# Reading a nanobody interface on a glutathione S-transferase domain

A glycine sits just past a helix near the target's C-terminus, with no side chain to cover its backbone. Around it, helices and loops form the site studied here, on a glutathione S-transferase domain-containing protein from Pseudomonadota.

Target sequence: MNRTLYDLTAADGTRFSPYCWRVKLALAHKNLAYETIPWHFTEKEALAASGQGKVPVLLDGANIVSDSQIIADYLERTYPNEASLFGEPPARALSMFVKQWAEMSLHPALAQVVVADIHRRLHPKDQEYFRLTREAMLGRRLEEFDATRHLALERLDLVLRPLRKLLTDQAFLAGEAPNWADHIVFGALQWGRLMSSTPLFQPGDALLGWMERVLGTYGLEDATPAA

The binder is a 125-residue nanobody that starts as: EVQLVESGGGLVQPGGSLRLSCAASGFKYFPLLMSWVRQAPGKGLEWIGRIALNGNAKYNPSLKSLVTISRDNSKNTLYLQMNSLRAEDTATYYCAKITWRPSPSSPGYYTLDYWGQGTTVTVSS

Modelled complex:
């Protein structure tokens, strides 16, 4: 085994990055063994060999690959005899829509719920960096998100309704087995589930059932705290 | 066409060990979730356990100490190792692919598809 993934971590060891989770599921789907290195936001020097300062970063032998989508494409090309992450070209094309929707609609809705919670759980050395970058991005003080949490949860519920409806009626977004589209959406919901101060999903929620199906498919259910 | 073929059954003495195999063919990729079940003569089906793609397995609690499920994804083969066999372990052993199905009145359920023909284990002195 010669694979290492730099993996964003909170102070308590929680590995919460939605983008790192996409890659972990892709590696599991390809049945590729790997280790993780916990990485904190401000540890930019640890990533110098990648030529940039964000995770995920995958080390695969002599290859250094960053960006979750570039890593997924790399895994597909490099390990073609393992199960496909994308399936046929139309399925891959639709997963790219799911990626844009998740990053432009789902992630922002989740951020309104969890950004203050994330700040409180980061290592002290990361907290000022996170506050400054996220307040600039979101246009509000982190403390204001606690006051509007109920509204953020209502908006998140509206965003999630199509997913809940779909996943009541089929096993995965991709149908009978998960693919990259499932990995993308799982990463977002896992981020929310791990970092939210209150449960996002009640027992019997179709999304919780789906998340457990994804983890169970890859044998990862013991690596995730119960929501 | 997709097939699962069990092998490795036979006669074994009490206290003995046996390793069963399940060869998968016709699948584009080896199924992600696989299961072993058995049926003793005149009895119903008994679930033995299931195994995920990464090799993590869950077992029927009553059999957990007696069996080990493993898989070799490069050979598209599933294994069942059985130890300390007893007469009550005499059965036909099957492997199957696990599929999740929705349900209008519940959160859904797992089913077993593409059953093999089975391999018979007889534990007898």
């Amino acid at each position: 085994m010669n694979r290492t993934l730099y993996d964003l971590t909170a102070a308590d060891g929680t590995r919460f990055s939605p983008y790192c989770w996409r890659v972990k599921l892709a590696l599991a789907h390809k049945n590729l063994a790997y280790e993780t290195i916990p990485w904190h936001f401000t540890e930019k020097e640890a990533l110098a060999a990648s030529g940039q300062g964000k995770v995920p970063v995958l080390l695969d032998g002599a290859n250094i690959v960053s960006d979750s989508q570039i890593i997924a494409d790399y895994l597909e090309r490099t390990y073609p005899n393992e199960a496909s992450l994308f399936g046929e070209p139309p399925a891959r094309a639709l997963s790219m829509f799911v990626k844009q929707w998740a990053e432009m609609s789902l992630h922002p809705a989740l951020a309104q719920v969890v950004v203050a919670d994330i700040h409180r759980r980061l290592h002290p050395k990361d907290q000022e960096y996170f506050r400054l970058t996220r307040e600039a991005m979101l246009g509000r003080r982190l403390e204001e998100f606690d006051a509007t949490r109920h509204l953020a949860l209502e908006r998140l519920d509206l965003v999630l309704r199509p997913l809940r409806k779909l996943l009541t009626d089929q096993a995965f977004l991709a149908g009978e087995a998960p693919n990259w589209a499932d990995h993308i959406v799982f990463g977002a919901l896992q981020w929310g589930r791990l970092m939210s101060s209150t449960p996002l999903f009640q027992p019997g929620d179709a999304l919780l059932g789906w998340m457990e199906r994804v983890l169970g498919t890859y044998g990862l259910e013991d690596a995730t705290p119960a929501a | 066409e997709v097939q699962l073929v069990e092998s490795g059954g036979g006669l074994v003495q009490p206290g003995g060990s046996l390793r069963l195999s399940c060869a998968a063919s016709g699948f584009k990729y080896f199924p992600l979730l696989m299961s072993w079940v058995r049926q003793a003569p005149g009895k119903g089906l008994e679930w033995i356990g299931r195994i995920a793609l990464n090799g993590n397995a869950k077992y029927n609690p009553s059999l957990k100490s007696l069996v080990t499920i493993s898989r070799d994804n490069s050979k598209n083969t599933l294994y069942l190792q059985m130890n300390s066999l007893r007469a009550e372990d005499t059965a036909t052993y099957y492997c199957a692919k696990i599929t999740w199905r929705p349900s209008p009145s519940s959160p859904g359920y797992y089913t077993l598809d593409y059953w093999g023909q089975g391999t018979t284990v007889t534990v007898s002195s």

All structures here are computed, and so is every verdict on binding; nothing is measured. Numbering runs sequentially along each chain, without an antibody scheme.

In the starting model, the binder's CDR1 loop meets target E82, A83, E88 and T217. CDR2 hydrogen-bonds to the backbone of target Y218 and of that glycine, G219, while CDR3 lies against target D169, Q170, A171 and R213. Each mutant is built on the running best and compared with it.

## L32F

Q: What happens when a CDR1 leucine becomes aromatic, in L32F?

A: The replacement is predicted to improve binding, and this mutant becomes the running best. Binder L32 rests on target T217, whereas F32 only grazes target E176 and A177. Its neighbors adjust: binder P31 meets target A177, and binder L53 forms a backbone hydrogen bond with target T217, though contacts with target E82 and N31 lapse. The benefit may come from this resettling, since the ring itself touches little.

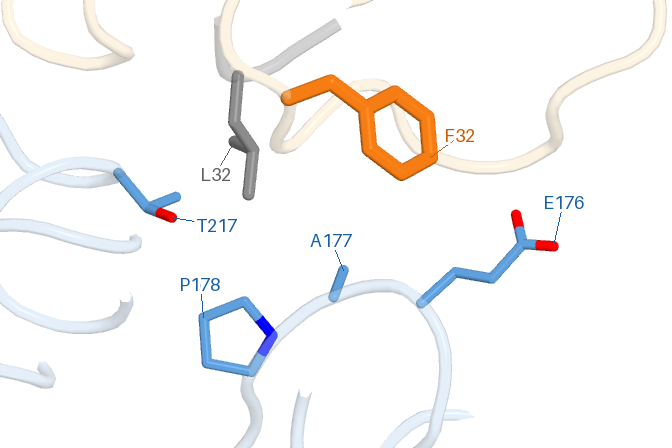
L32F, with the old side chain in gray, the new one in orange, and target E176, A177, P178 and T217 in blue. Throughout, dashed lines are the polar contacts of just the one model drawn; a bond that most other predictions lack is treated as absent in the text.

## K58H

Q: How does K58H, a shorter and mostly uncharged side chain in CDR2, fare?

A: Predicted binding is about the same, so lysine stays. Either residue only brushes target E221. Salt bridges from binder K28 to target E88 and from binder R50 to target E221 disappear while binder F30 reaches target A177, with no evident net effect.

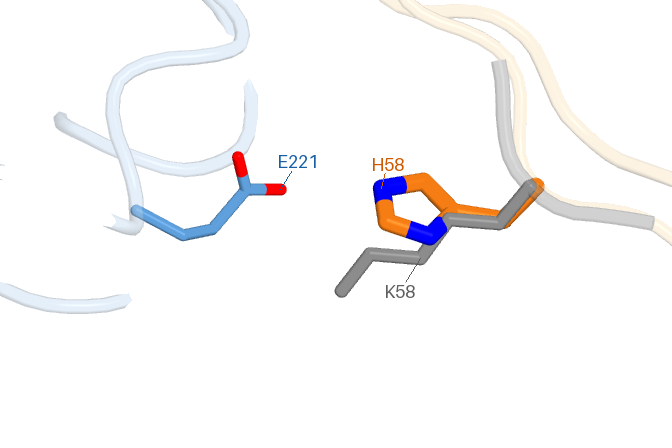
K58H beside target E221.

## L33F

Q: What does L33F, a second ring beside binder F32, do to CDR1?

A: It outperforms the running best in silico and is carried forward. Leucine contacts target G216 and T217, and phenylalanine keeps only G216. However, binder F32 now settles against target H29 and A83, and binder Y29 hydrogen-bonds to the backbone of target S84. The gain plausibly lies in how the surrounding loop sits.

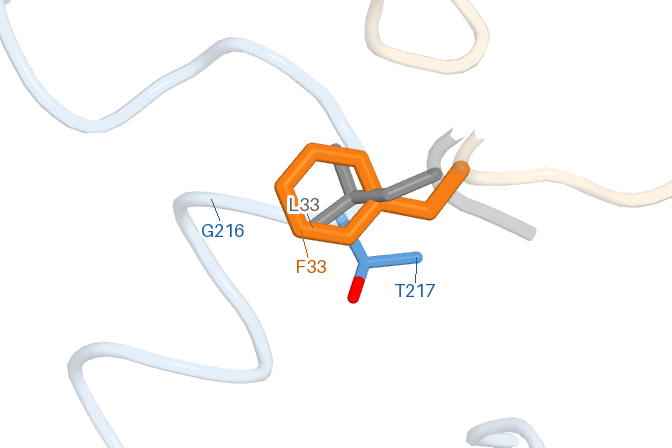
L33F with target G216 and T217.

## R101K

Q: What follows from R101K, which exchanges one positive side chain for another in CDR3?

A: The prediction is essentially unchanged, and the replacement is not kept. Neither arginine nor lysine holds a steady contact with the target in these models, and the charge is preserved.

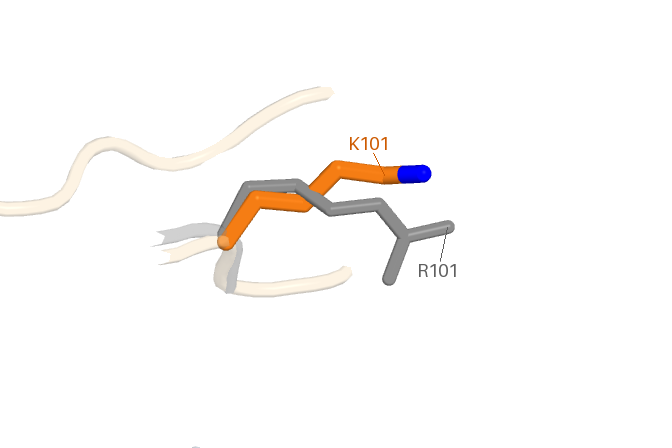
R101K, with no target residue near enough to draw.

## N54H+N56T+W100D

Q: How does the design respond when CDR2 and CDR3 change together, in N54H+N56T+W100D?

A: Predicted binding is far weaker, and the running best stands. Beforehand, binder N54 hydrogen-bonds to the backbone of target Y218 and G219, binder N56 to that of G219, and binder W100 lies against target Q170, A171 and R213. The mutant cannot be placed reliably, so its contacts are unknown. Removing the amides and trading a broad ring for a small acid could both be costly, but no single replacement can be blamed.

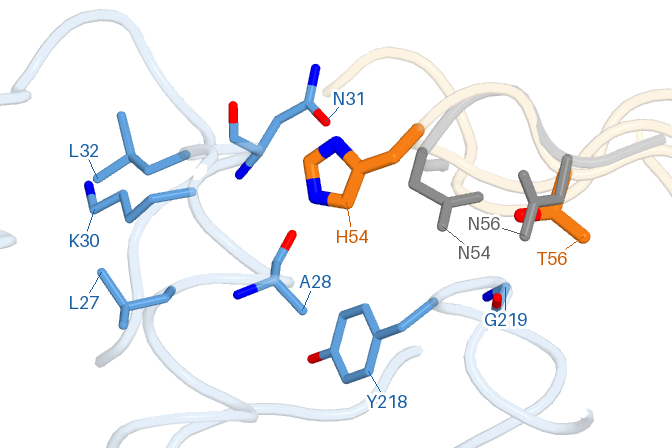
N54H+N56T laid onto the earlier design's pose, near target residues including A28, N31, Y218 and G219.

## F33L+R101K+Y109D

Q: What about F33L+R101K+Y109D, which restores the CDR1 leucine and alters two CDR3 positions?

A: Together they are predicted to improve binding, and all three enter the running best. The pose shifts, and binder position 33 moves from target G216 to T217. Binder K101 now skims target A171 and R213, while position 109 has no steady contact before or after. Binder K58 gains a salt bridge to target D222 and binder W100 reaches target F172, although binder Y29 leaves target S84. Given the earlier results for L33F and R101K, Y109D is a tempting explanation, but it is never tested alone.

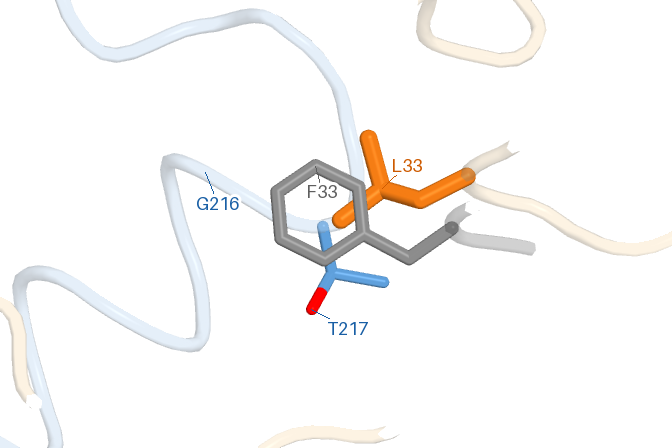
F33L with target G216 and T217.

## A52T

Q: What is the effect of A52T, which puts a branched, polar side chain into CDR2?

A: This mutant underperforms in silico, so alanine remains. Binder A52 lightly touches the target from G216 through G219, while threonine presses against G219. Binder N54 then loses its hydrogen bond to that glycine, and a new salt bridge from binder K58 to target E221 apparently does not compensate. The added bulk may obstruct a close approach to the target backbone.

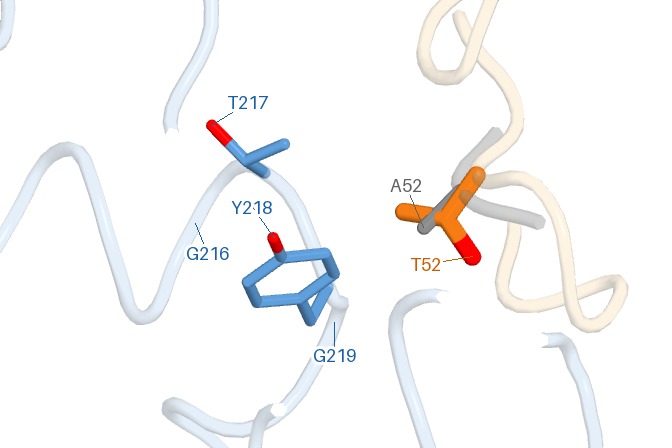
A52T beside target G216, T217, Y218 and G219.

## N56S

Q: Where does shortening a CDR2 asparagine, in N56S, leave the design?

A: Predicted binding holds level, and asparagine is retained. Its hydrogen bond to the backbone of target G219 gives way to simple contact between serine and the same residue. That particular bond therefore seems dispensable.

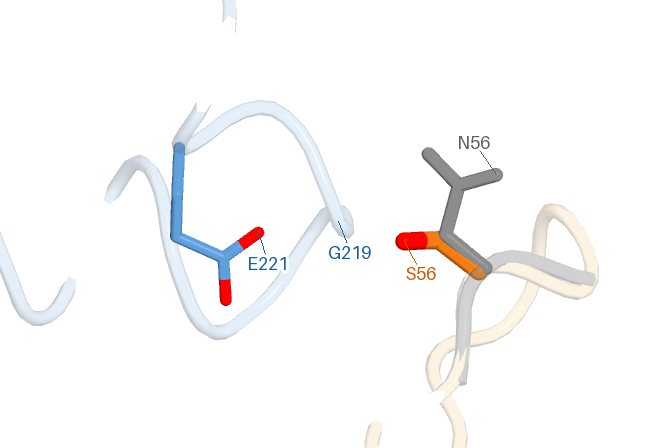
N56S with target G219 and E221.

## K28R

Q: How does arginine compare with lysine in CDR1, in K28R?

A: The two perform alike in silico, and the running best is unchanged. Lysine forms a salt bridge with target E88, whereas arginine finds no lasting partner. The bridge may be worth little, as is common when water competes for surface charges.

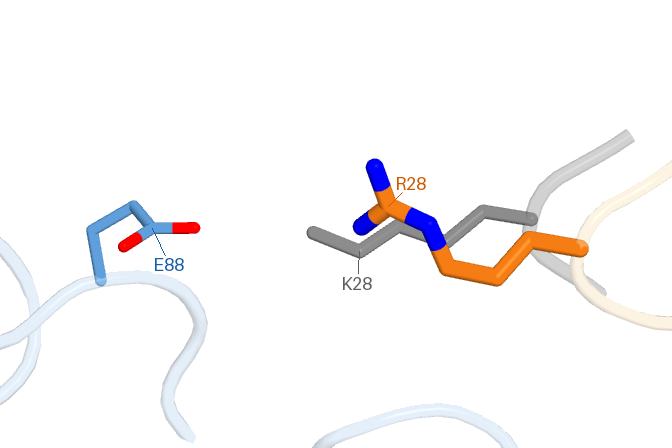
K28R with target E88.

## L33Q

Q: What happens when a CDR1 leucine gives way to an amide, in L33Q?

A: The replacement is predicted to impair binding and is dropped. Glutamine contacts target G216 as well as leucine's partner T217, but the pose shifts and binder F32 comes away from target H29, A83 and T217. A nonpolar residue at 33 may help keep the neighboring ring seated.

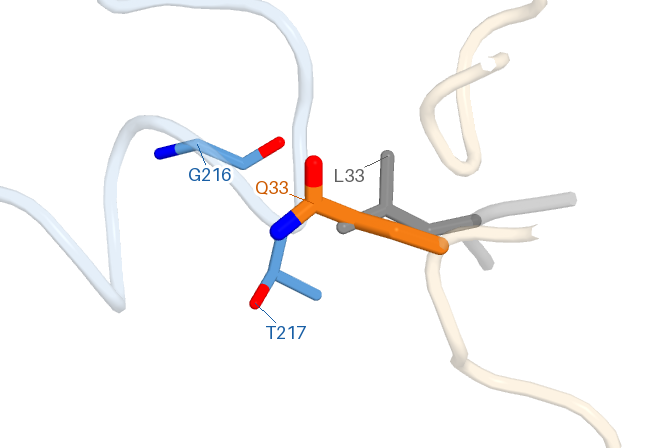
L33Q with target G216 and T217.

## S106N

Q: What comes of S106N, a larger polar side chain in CDR3?

A: Predicted binding is stronger, making this the running best. Serine hydrogen-bonds to target E212, yet asparagine has no stable target contact. Elsewhere, binder K101 gains a salt bridge to target E176, binder P102 meets target R213, and binder Y29 regains target E82. The benefit appears indirect, perhaps through a change in how CDR3 lies.

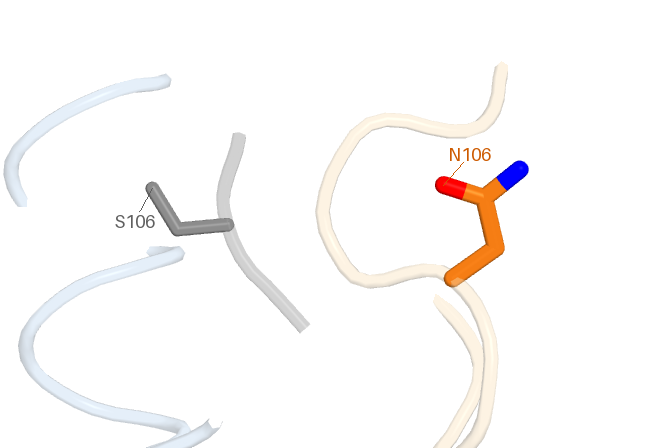
S106N, with the old binder laid onto the new pose and no target residue near enough to draw.

## L33T

Q: How does a short hydroxyl side chain fare in CDR1, in L33T?

A: It underperforms the running best in silico, and leucine stays. Leucine here only grazes target G216 and T217, while threonine hydrogen-bonds to the T217 backbone. Meanwhile, binder K101 loses its bridge to target E176 and binder P102 leaves target R213, despite some new CDR3 contacts. As with glutamine, a polar residue seems to gain locally while unsettling the wider interface.

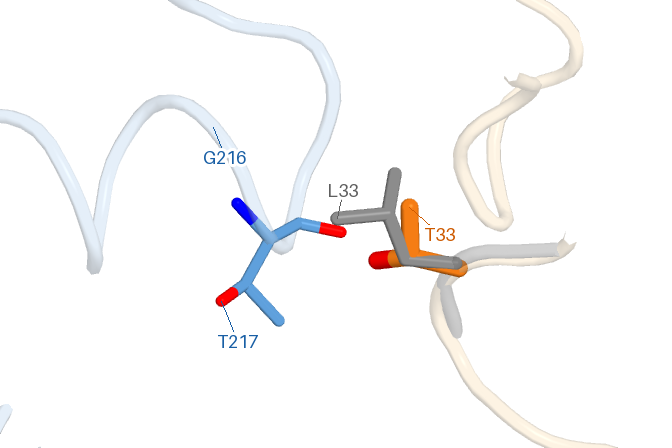
L33T with target G216 and T217.

## F32M

Q: What if a flexible chain takes the place of a CDR1 ring, in F32M?

A: Computed binding is comparable, and phenylalanine is kept. Binder F32 nestles against target H29, A83, T217 and Y218, and methionine reaches all but A83. Its length and nonpolar character probably let it cover much the same surface.

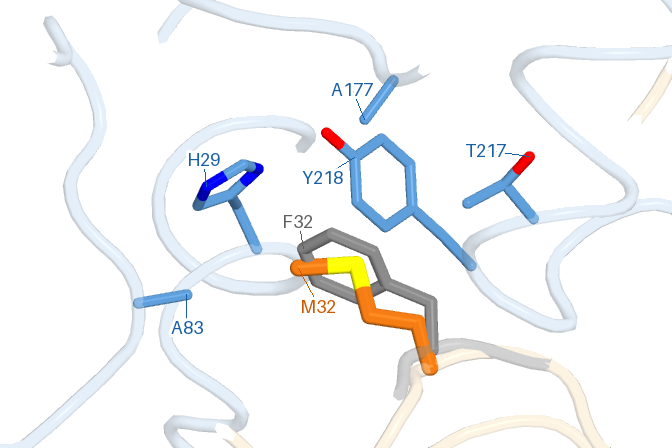
F32M among target H29, A83, A177, T217 and Y218.

## T99S+W100Y+P102V

Q: What results from three nearby CDR3 replacements, T99S+W100Y+P102V?

A: Predicted binding is weaker, and none is adopted. Serine loses threonine's faint touch on target E176. Tyrosine keeps target F172 and R213 but lacks tryptophan's contact with G216 and hydrogen bond to T217. Valine keeps target A171 and R213 but gives up proline's contacts with D169 and Q170. Reduced coverage is a likely cause, though the three effects cannot be separated.

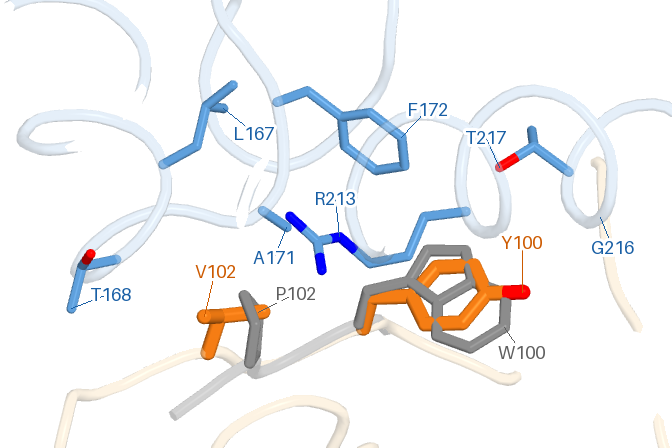
W100Y+P102V near target residues including A171, F172, R213, G216 and T217.

## F32I

Q: How does a branched nonpolar side chain do in CDR1, in F32I?

A: It is predicted to impair binding severely, so phenylalanine remains. Of the ring's target partners H29, A83, T217 and Y218, isoleucine retains only T217, and binder K58 also loses its bridge to target D222. Since methionine matches phenylalanine while leucine and isoleucine trail it, reach and shape seem to matter beyond hydrophobicity.

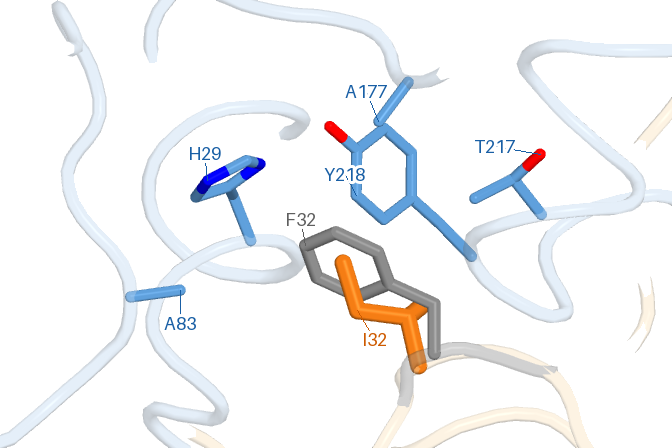
F32I among target H29, A83, A177, T217 and Y218.

## L32F+R101K+S106N+Y109D

The overall best is the mutant produced at the S106N step. It carries L32F+R101K+S106N+Y109D, its modelled interface is confident, and its predicted binding is far stronger than the start's.

Final sequence: EVQLVESGGGLVQPGGSLRLSCAASGFKYFPFLMSWVRQAPGKGLEWIGRIALNGNAKYNPSLKSLVTISRDNSKNTLYLQMNSLRAEDTATYYCAKITWKPSPSNPGDYTLDYWGQGTTVTVSS

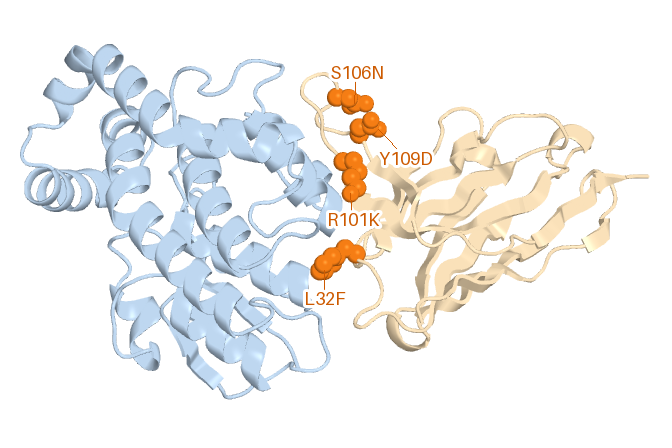
The whole final complex, with the target in pale blue, the binder in pale orange, and side chains that differ from the start as orange spheres.

## What this target wants

In CDR1, the predictions favor a long or aromatic nonpolar residue at 32, spanning target H29, T217 and Y218, with leucine or phenylalanine beside it at 33.

In CDR2, they favor a small alanine at 52, with N54 hydrogen-bonding to the backbone of target Y218 and G219, although N54 is never varied alone. Binder R50 and K58 pair with target E221 and D222, but the tested replacements at binder 56 and 58, like that at 28, make little difference.

In CDR3, the favored arrangement has W100 against target F172, R213 and G216 and bonded to T217, P102 along target D169 to A171, and K101 paired with target E176. Asparagine is preferred to serine at binder 106, while the role of D109 is unresolved.

The predictions argue against isoleucine at 32, glutamine or threonine at 33, threonine at 52, and both combinations that remove W100. They favor keeping the whole interface seated over adding a local contact at its expense.